# Minibinder variants against a Rhodobacterales phosphatase domain protein

The target was a tyrosine specific protein phosphatases domain-containing protein from Rhodobacterales, possibly a single domain of it, with this sequence: MSGFEISELSFGSGIIGMSPLPGAKGDYATEMAAWLQWKPDAVLSMTGQAEMKKLGSADIPYDLRNANIQWLHFPVDDFQAAPSDRDVLWVPISQTLHRILNAGGRVIVHCRGGCGRTGMAVLRLMVEAGEEGESAMNRLRAVRPCAVETSRQKDWALRG

The starting design was an 88-residue minibinder: LSPPILRMIADLLEAYARKVRKQRTGLKRKRARRQLDAAIDEFFEWNDFHMDPKAKRRAIRRVKKRGRRVLRKALREARRNGAEVTDD

Predicted complex (target, then binder):
Amino acid sequence: MSGFEISELSFGSGIIGMSPLPGAKGDYATEMAAWLQWKPDAVLSMTGQAEMKKLGSADIPYDLRNANIQWLHFPVDDFQAAPSDRDVLWVPISQTLHRILNAGGRVIVHCRGGCGRTGMAVLRLMVEAGEEGESAMNRLRAVRPCAVETSRQKDWALRG
Amino acid sequence: LSPPILRMIADLLEAYARKVRKQRTGLKRKRARRQLDAAIDEFFEWNDFHMDPKAKRRAIRRVKKRGRRVLRKALREARRNGAEVTDD
């Protein structure tokens, strides 16, 4: 069946949804509608702009804006972690997401498959909130088994 | 610029100031300014706000001016606390 699934992770009073990129499996309109029905307050895109254009998903920022959903963008190459000189750029994104989640809000995080880069970002948010790294990893993978694909991604997340 | 975006800008500048205050050696004023300016450019590139291009350039310029004030304060504080701070 379709591999487009939004996996829900409780995060304090809020909820994180982990998702693949709408359009990557060929049906952007249906997959974007699933996001809108999930009712996120914000979406964090981990995919690069050229990557989203190539996969037919260039409209994500426009569709989110039209639905009054905040779009946040922290592009990371597939299977990679952010270079350390980009850590200051993560801070405004992270603080925005923590504020939304602490208020009981709903946040989608996605990359291409919703596994590596998505898992890395979510694990980082969990560690930043004080969750112990191995416990956070176990809880994350119980919800989305493919989360965090490389040791570099894990290492970046645990530095939070 | 909207209030959420202004908050993100403040968070970015504070994150960079905190990074500078923690560094004990190798702080060079011109290099630090170039790095902060590049981070600001990248922030606006990553977070496309669908702004009129003239308004976007004006906003970037204002943020860089504020960033240079924040950076000067952080460098002064680092030097007061014993960090090696030099000109490039």

The target site had a helical, largely nonpolar patch (Val88, Leu89, Val91, Pro92 and Ile93), flanked by Arg86, Gln95 and Arg99. It continued across a strand from Gln70 to His73, the loop residues Phe74 and Pro75, and a helix bearing Pro61, Tyr62 and Arg65.

The starting binder met this surface with Arg7, Met8, Asp11, Leu12, Ala15 and Tyr16 on helix 1, Glu42 and Trp46 on helix 2, and His50 in a loop. Each candidate was made from the incumbent, the best design so far, and compared with it. However plausible, the structures and binding effects were all computed, and none was measured.

## R7Y and A39K

The first candidate carried R7Y and A39K, and its predicted binding was far worse. On helix 1, Arg7 had rested against target Arg99 despite their like charges, whereas Tyr7 only grazed it. On helix 2, Ala39 had hardly reached target Leu89. Lys39 packed there and formed a salt bridge to target Asp85 and a hydrogen bond to its backbone. These mostly favorable-looking changes did not explain the loss.

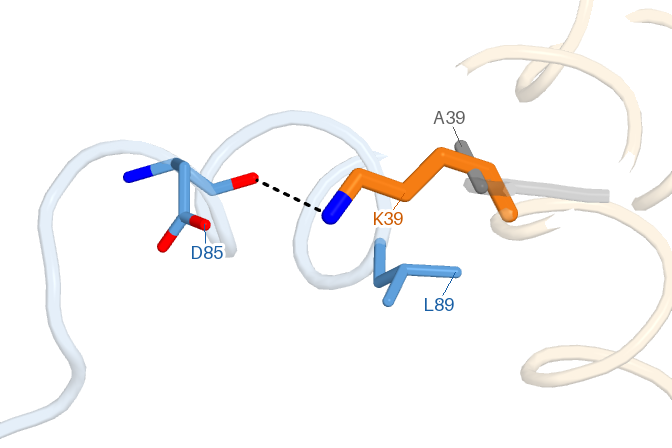
A39K is shown with the old side chain in gray, the new one in orange, and target Asp85 and Leu89 in blue. Each close-up shows one of several predicted models, with close polar atoms joined by dashes; some don't hold up in repeat predictions, and the text doesn't count them.

## M8P and W46M

The M8P/W46M variant was predicted to lose affinity. Binder Met8 had nestled against target Leu72, Pro92 and Ile93, while Pro8 merely brushed Pro92 and Thr96. Binder Met46 kept the tryptophan's packing with target Phe74, Pro75 and Leu89, but lost Arg86 and the backbone hydrogen bond to His73. Thinner packing at either position could have been responsible, as could proline's tendency to disrupt helices.

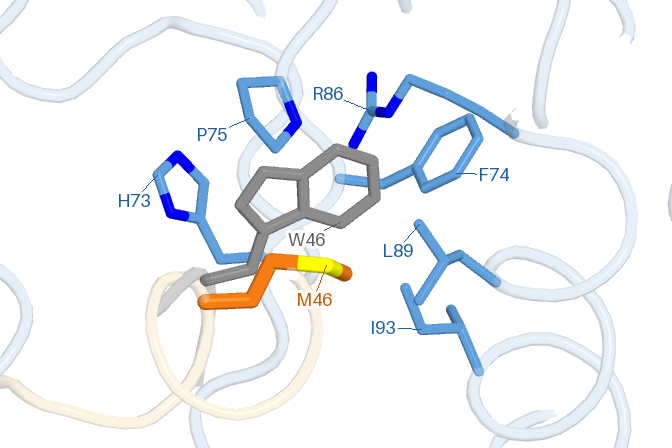
W46M is shown with target His73, Phe74, Pro75, Arg86 and Leu89.

## A15T and H50S

Once A15T and H50S were made, the modelled grip was looser than the incumbent's. Binder Thr15 touched target Val88 and Val91 as alanine had, while loop residue Ser50 kept target Arg65 but lost Tyr62. Binder Phe49 gained target Trp71, but the binder's Leu12, Glu42 and Trp46 lost contacts with Leu89, Arg86 and His73, respectively. Such scattered changes suggested that the whole binder had shifted.

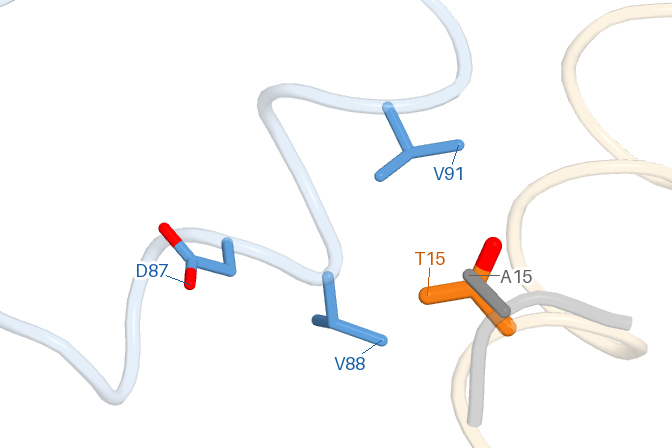
A15T appears beside target Asp87, Val88 and Val91.

## D11E and N47Q

For D11E and N47Q, the computed consequence was improved binding. Binder Glu11 kept aspartate's contacts with target Pro92 and Gln95 and added a salt bridge to Arg99. On helix 2, Asn47 had only skimmed the target strand, whereas Gln47 lay against His73 and hydrogen-bonded to its backbone. Binder Phe43 also settled onto target Leu89 and Pro92.

Each mutation added one methylene, apparently bringing the same polar group within reach of a partner. Their separate contributions were unknown, and both were carried forward in the new incumbent.

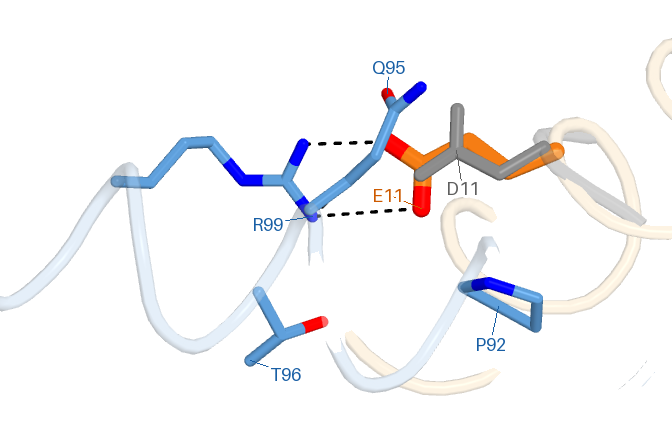
D11E is shown with target Pro92, Gln95, Thr96 and Arg99.

## E42L and F49P

The E42L/F49P candidate suffered a large loss of predicted affinity. Binder Glu42 had formed a salt bridge with target Arg86 and leaned on Leu89, while Phe49, in the binder's loop, had no consistent partner. The candidate could not be placed reliably on the target, so its contacts offered no explanation. Proline may have restricted the loop's shape, but this pair alone could not separate the mutations.

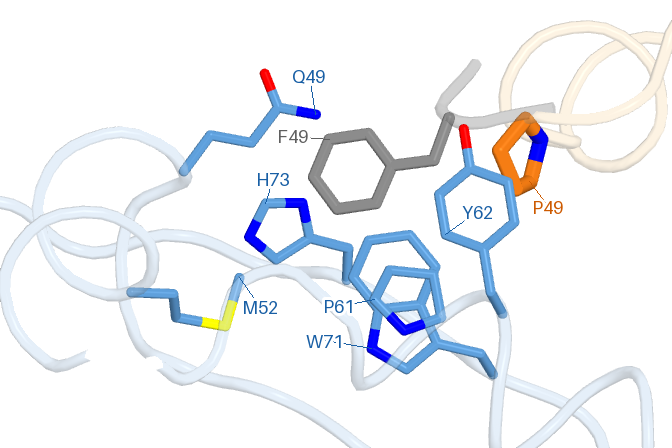
F49P is shown with target Pro61, Tyr62, Trp71 and His73.

## E42L and H50F

With E42L and H50F in place, the binder was expected to hold the target far more loosely. Binder His50 had touched target Tyr62 and Arg65 and hydrogen-bonded to the latter, which a phenylalanine side chain cannot do. Leucine at binder position 42 likewise could not keep the salt bridge to target Arg86. No dependable bound structure emerged to show whether either loss mattered.

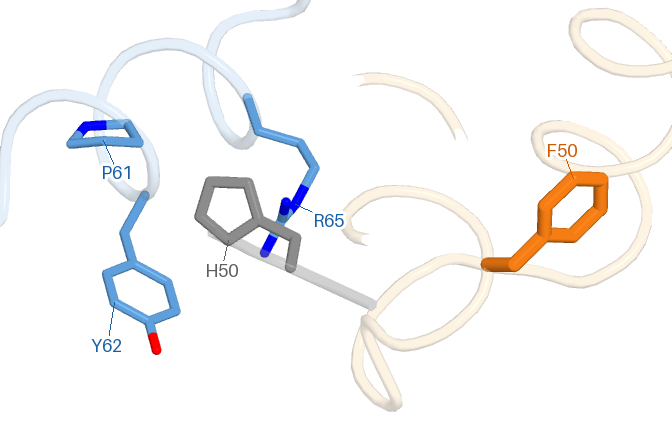
H50F is overlaid on the earlier design's pose, with target Pro61, Tyr62 and Arg65.

## E11K and W46F

Pairing E11K with W46F made predicted binding far worse. Binder Lys11 still lay against target Pro92 and Gln95, but put a positive charge beside Arg99 in place of the salt bridge. The smaller ring of binder Phe46 kept most of tryptophan's contacts but lost target Phe74. The binder's Arg7 and Phe43 also lost their packing. Charge repulsion was a likely contributor, although it was not isolated.

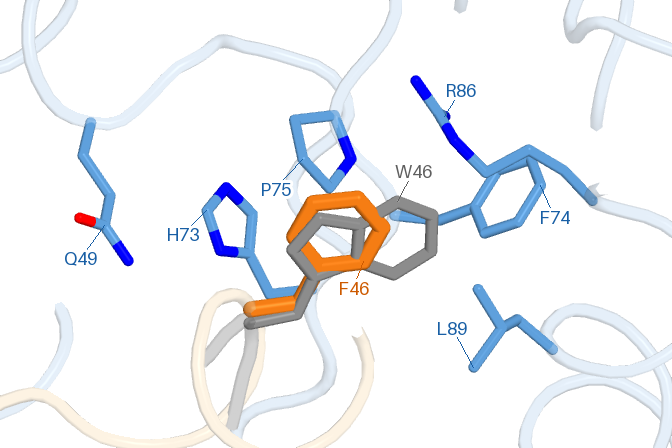
W46F appears among target His73, Phe74, Pro75, Arg86 and Leu89.

## L12Y and F49M

The L12Y/F49M variant was computed to have much lower affinity. Binder Leu12 had sat against target Val88 and Leu89 in the nonpolar patch, whereas binder Phe49 had no lasting contact to lose. The candidate's placement was uncertain. One reading was that tyrosine, with its bulky ring and polar hydroxyl, fitted poorly into the space that leucine had filled.

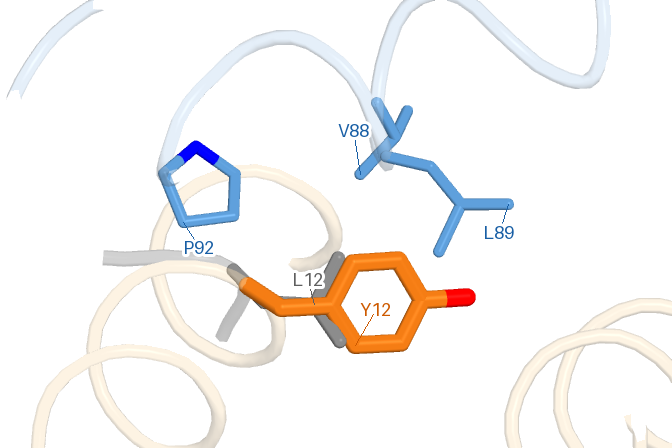
L12Y is shown with target Val88, Leu89 and Pro92.

## Y16I and E42L

After Y16I and E42L were introduced, the binder was predicted to grip more tightly than the incumbent. On helix 1, Ile16 met target Val88 as tyrosine had. On helix 2, Leu42 exchanged the salt bridge with target Arg86 for packing against that residue and stayed on Leu89. Binder Phe43 lost its contacts with target Leu89 and Pro92.

Aliphatic side chains plausibly suited this surface, including the hydrocarbon stem of Arg86. Both mutations joined D11E and N47Q in the new incumbent. The result also cast suspicion on F49P and H50F in the earlier E42L candidates, although Y16I might instead have offset a cost of E42L.

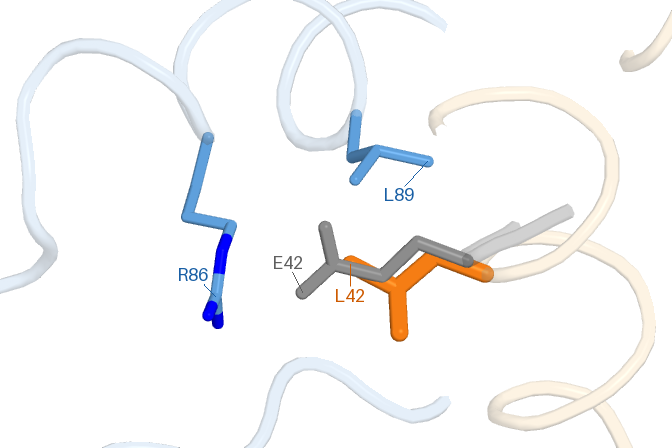
E42L appears beside target Arg86 and Leu89.

## L12N and H50Q

In the case of L12N and H50Q, modelled binding worsened sharply. Binder Leu12 had covered target Val88 and Leu89, and binder His50 had rested on target Tyr62. No trustworthy arrangement was found for the new side chains. Asparagine, being polar and a weak helix former, seemed a poor match for the nonpolar patch, though the loop mutation may have contributed.

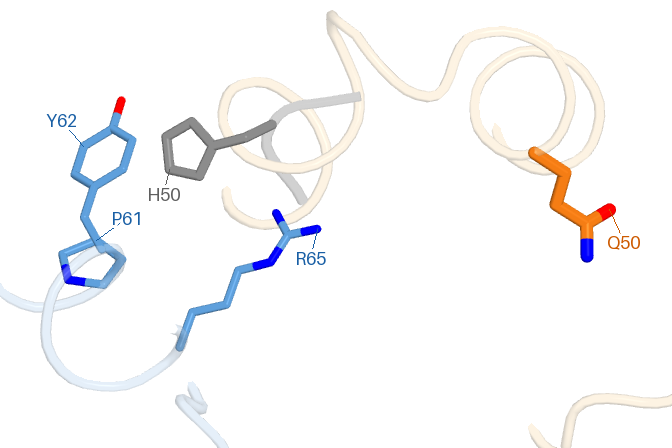
H50Q is superposed on the earlier design's pose, with target Pro61, Tyr62 and Arg65.

## M8E and Q47R

The M8E/Q47R candidate was expected to lose a great deal of affinity. Its position on the target was unresolved, leaving only the old contacts as a guide. Binder Glu8 would have brought a charge to target Leu72, Pro92 and Ile93, where methionine had packed and where shedding water from a carboxylate would be costly. Binder Arg47 may have been too long to preserve glutamine's hydrogen bond to the backbone of target His73.

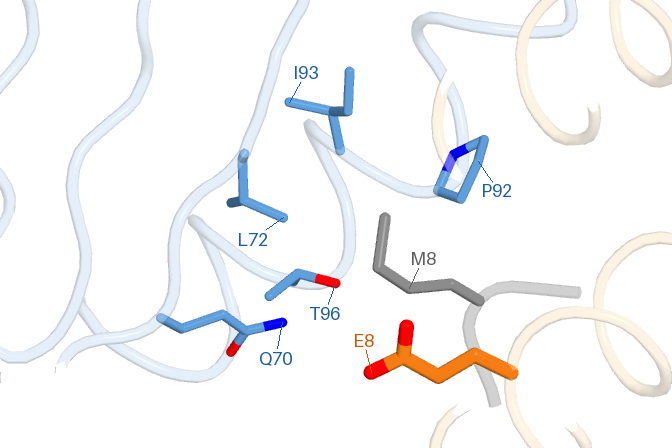
M8E is laid onto the earlier design's pose, among target Gln70, Leu72, Pro92, Ile93 and Thr96.

## R7H and L12I

Once R7H and L12I were made, the computed grip was far looser. Binder His7 scarcely reached target Arg99, against which arginine had packed. Binder Ile12 kept target Leu89 but traded Val88 for Pro92. Along the same helix, Met8 lost target Ile93, Ala15 lost target Val88, and Glu11 lost its salt bridge. Two seemingly mild mutations, one only moving a side-chain branch, appeared to have unsettled helix 1.

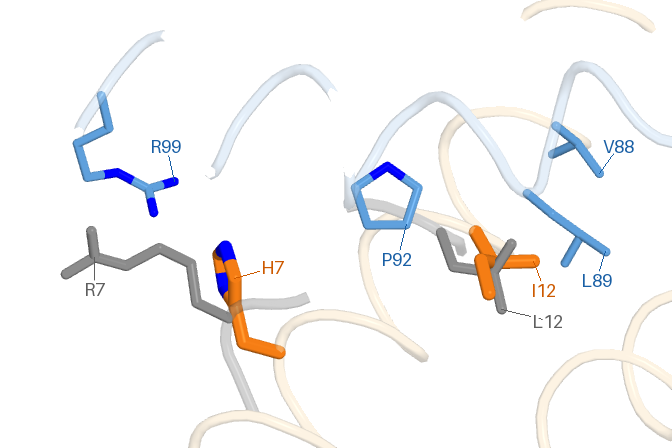
L12I and R7H are shown with target Val88, Leu89, Pro92 and Arg99.

## E11K and H50V

The predicted effect of E11K with H50V was far weaker binding. The incumbent had used Glu11 to pair with target Arg99 and His50 to contact target Tyr62. This candidate gave no reliable complex, but lysine had already been modelled close to Arg99, so repulsion was again a reasonable suspect. The part played by binder Val50 remained unknown.

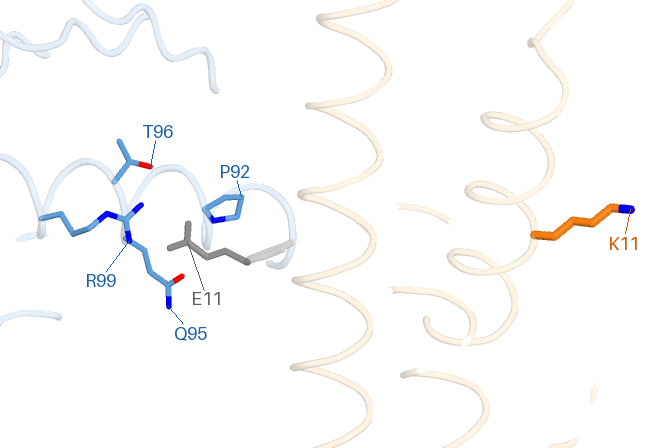
E11K is overlaid on the earlier design's pose, with target Pro92, Gln95, Thr96 and Arg99.

## E11W and L12R

The E11W/L12R variant fell far below the incumbent in predicted affinity. Its new contacts could not be assigned with confidence. Binder Trp11 had no charge to replace glutamate's pairing with target Arg99, and binder Arg12 would have presented a charged group to target Val88 and Leu89, leucine's former partners. Either mismatch might have been enough.

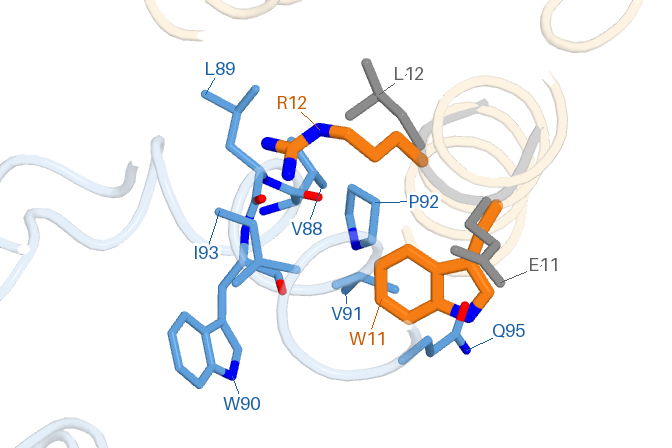
E11W and L12R are superposed on the earlier design's pose, with target Val88 through Ile93 and Gln95.

## I16F and H50N

With I16F and H50N made, the binder was modelled to grip about as tightly as the incumbent. Binder Phe16 kept isoleucine's contact with target Val88, while binder Asn50 lay against target Arg65 instead of histidine's partner, Tyr62. Both positions seemed to allow some variation, unless opposing effects had cancelled. Neither mutation was carried forward.

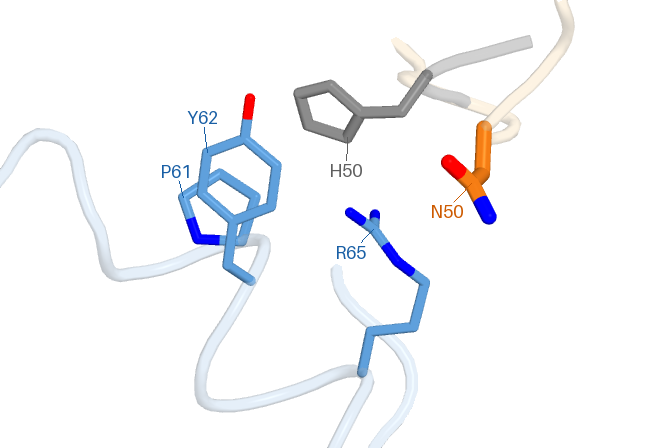
H50N appears with target Pro61, Tyr62 and Arg65.

## M8Y and A39Y

For M8Y and A39Y, computed binding was far worse. Binder Tyr8 kept target Leu72 and Pro92, exchanged Ile93 for Thr96, and hydrogen-bonded to Gln70. Binder Tyr39 pressed on target Val88 and Leu89, which alanine had only brushed, and hydrogen-bonded to the Asp85 backbone. Meanwhile, binder Ala15 lost Val88. The added contacts did not explain the outcome, though the large rings may have disturbed the seating of helix 1.

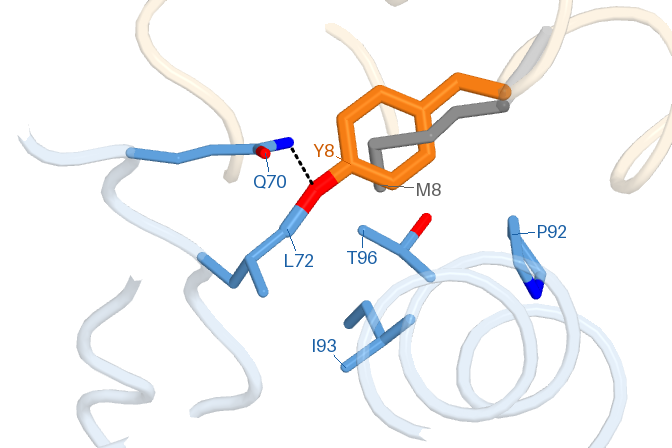
M8Y is shown among target Gln70, Leu72, Pro92, Ile93 and Thr96.

## E11T and A15L

The E11T/A15L candidate was predicted to lose much of its affinity. Binder Thr11 touched target Val91 and Pro92 and hydrogen-bonded to Gln95, but lacked the salt bridge to Arg99, against which binder Arg7 no longer packed. Binder Leu15 met target Val88 and Val91 as alanine had. The binder's Phe43, Asp48 and His50 gained target Leu89, Trp71 and Pro61, respectively. These gains apparently could not offset the lost charge pair, crowding at position 15, or both.

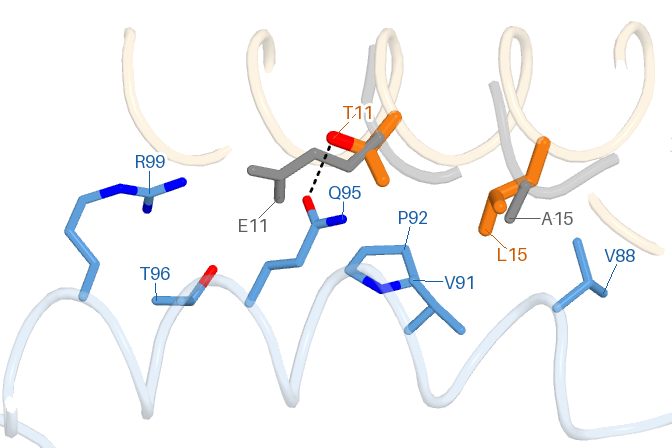
E11T and A15L appear with target Val88, Val91, Pro92, Gln95 and Arg99.

## The design with D11E, Y16I, E42L and N47Q

The best design in the series carried D11E, Y16I, E42L and N47Q. Its predicted binding was far better than the starting design's, and its interface was modelled with confidence.

Its sequence was: LSPPILRMIAELLEAIARKVRKQRTGLKRKRARRQLDAAIDLFFEWQDFHMDPKAKRRAIRRVKKRGRRVLRKALREARRNGAEVTDD

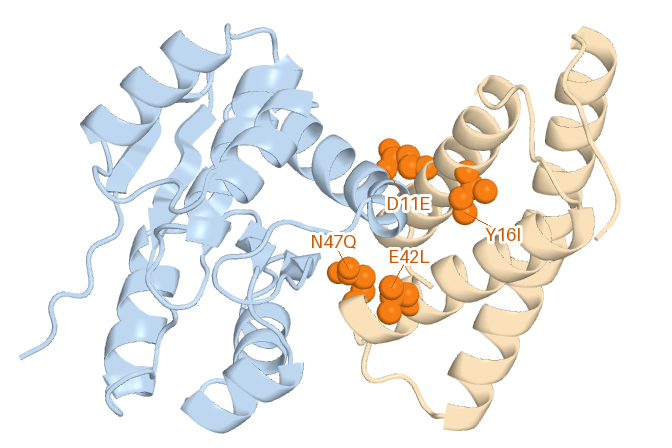
The whole final complex is shown with the target in pale blue, the binder in pale orange, and the side chains that differ from the start as orange spheres.

## What the predictions favored

On helix 1, the predictions favored closely fitting nonpolar side chains: Met8 against target Leu72, Pro92 and Ile93, Leu12 against Val88 and Leu89, and a small Ala15 against Val88 and Val91. Binder position 16 appeared to accept isoleucine or an aromatic ring. At position 11 they favored glutamate, long enough to reach target Arg99, with binder Arg7 retained nearby despite its charge.

On helix 2, they favored Leu42 against target Arg86 and Leu89, the broad ring of Trp46 over target Phe74 and Pro75, and Gln47 hydrogen-bonded to the backbone of target His73. Histidine served at binder position 50, where asparagine was the only replacement seen in a candidate that held its predicted affinity.

The predictions argued against lysine at binder position 11, against charged, polar or bulkier groups at 8 and 12, against larger side chains at 15 and 39, and against proline at 8 or 49. Because mutations came in pairs, these preferences for single positions remained inferences. Extra hydrogen bonds or salt bridges were no guarantee of better predicted binding, and both improvements left the nonpolar contacts of helix 1 intact.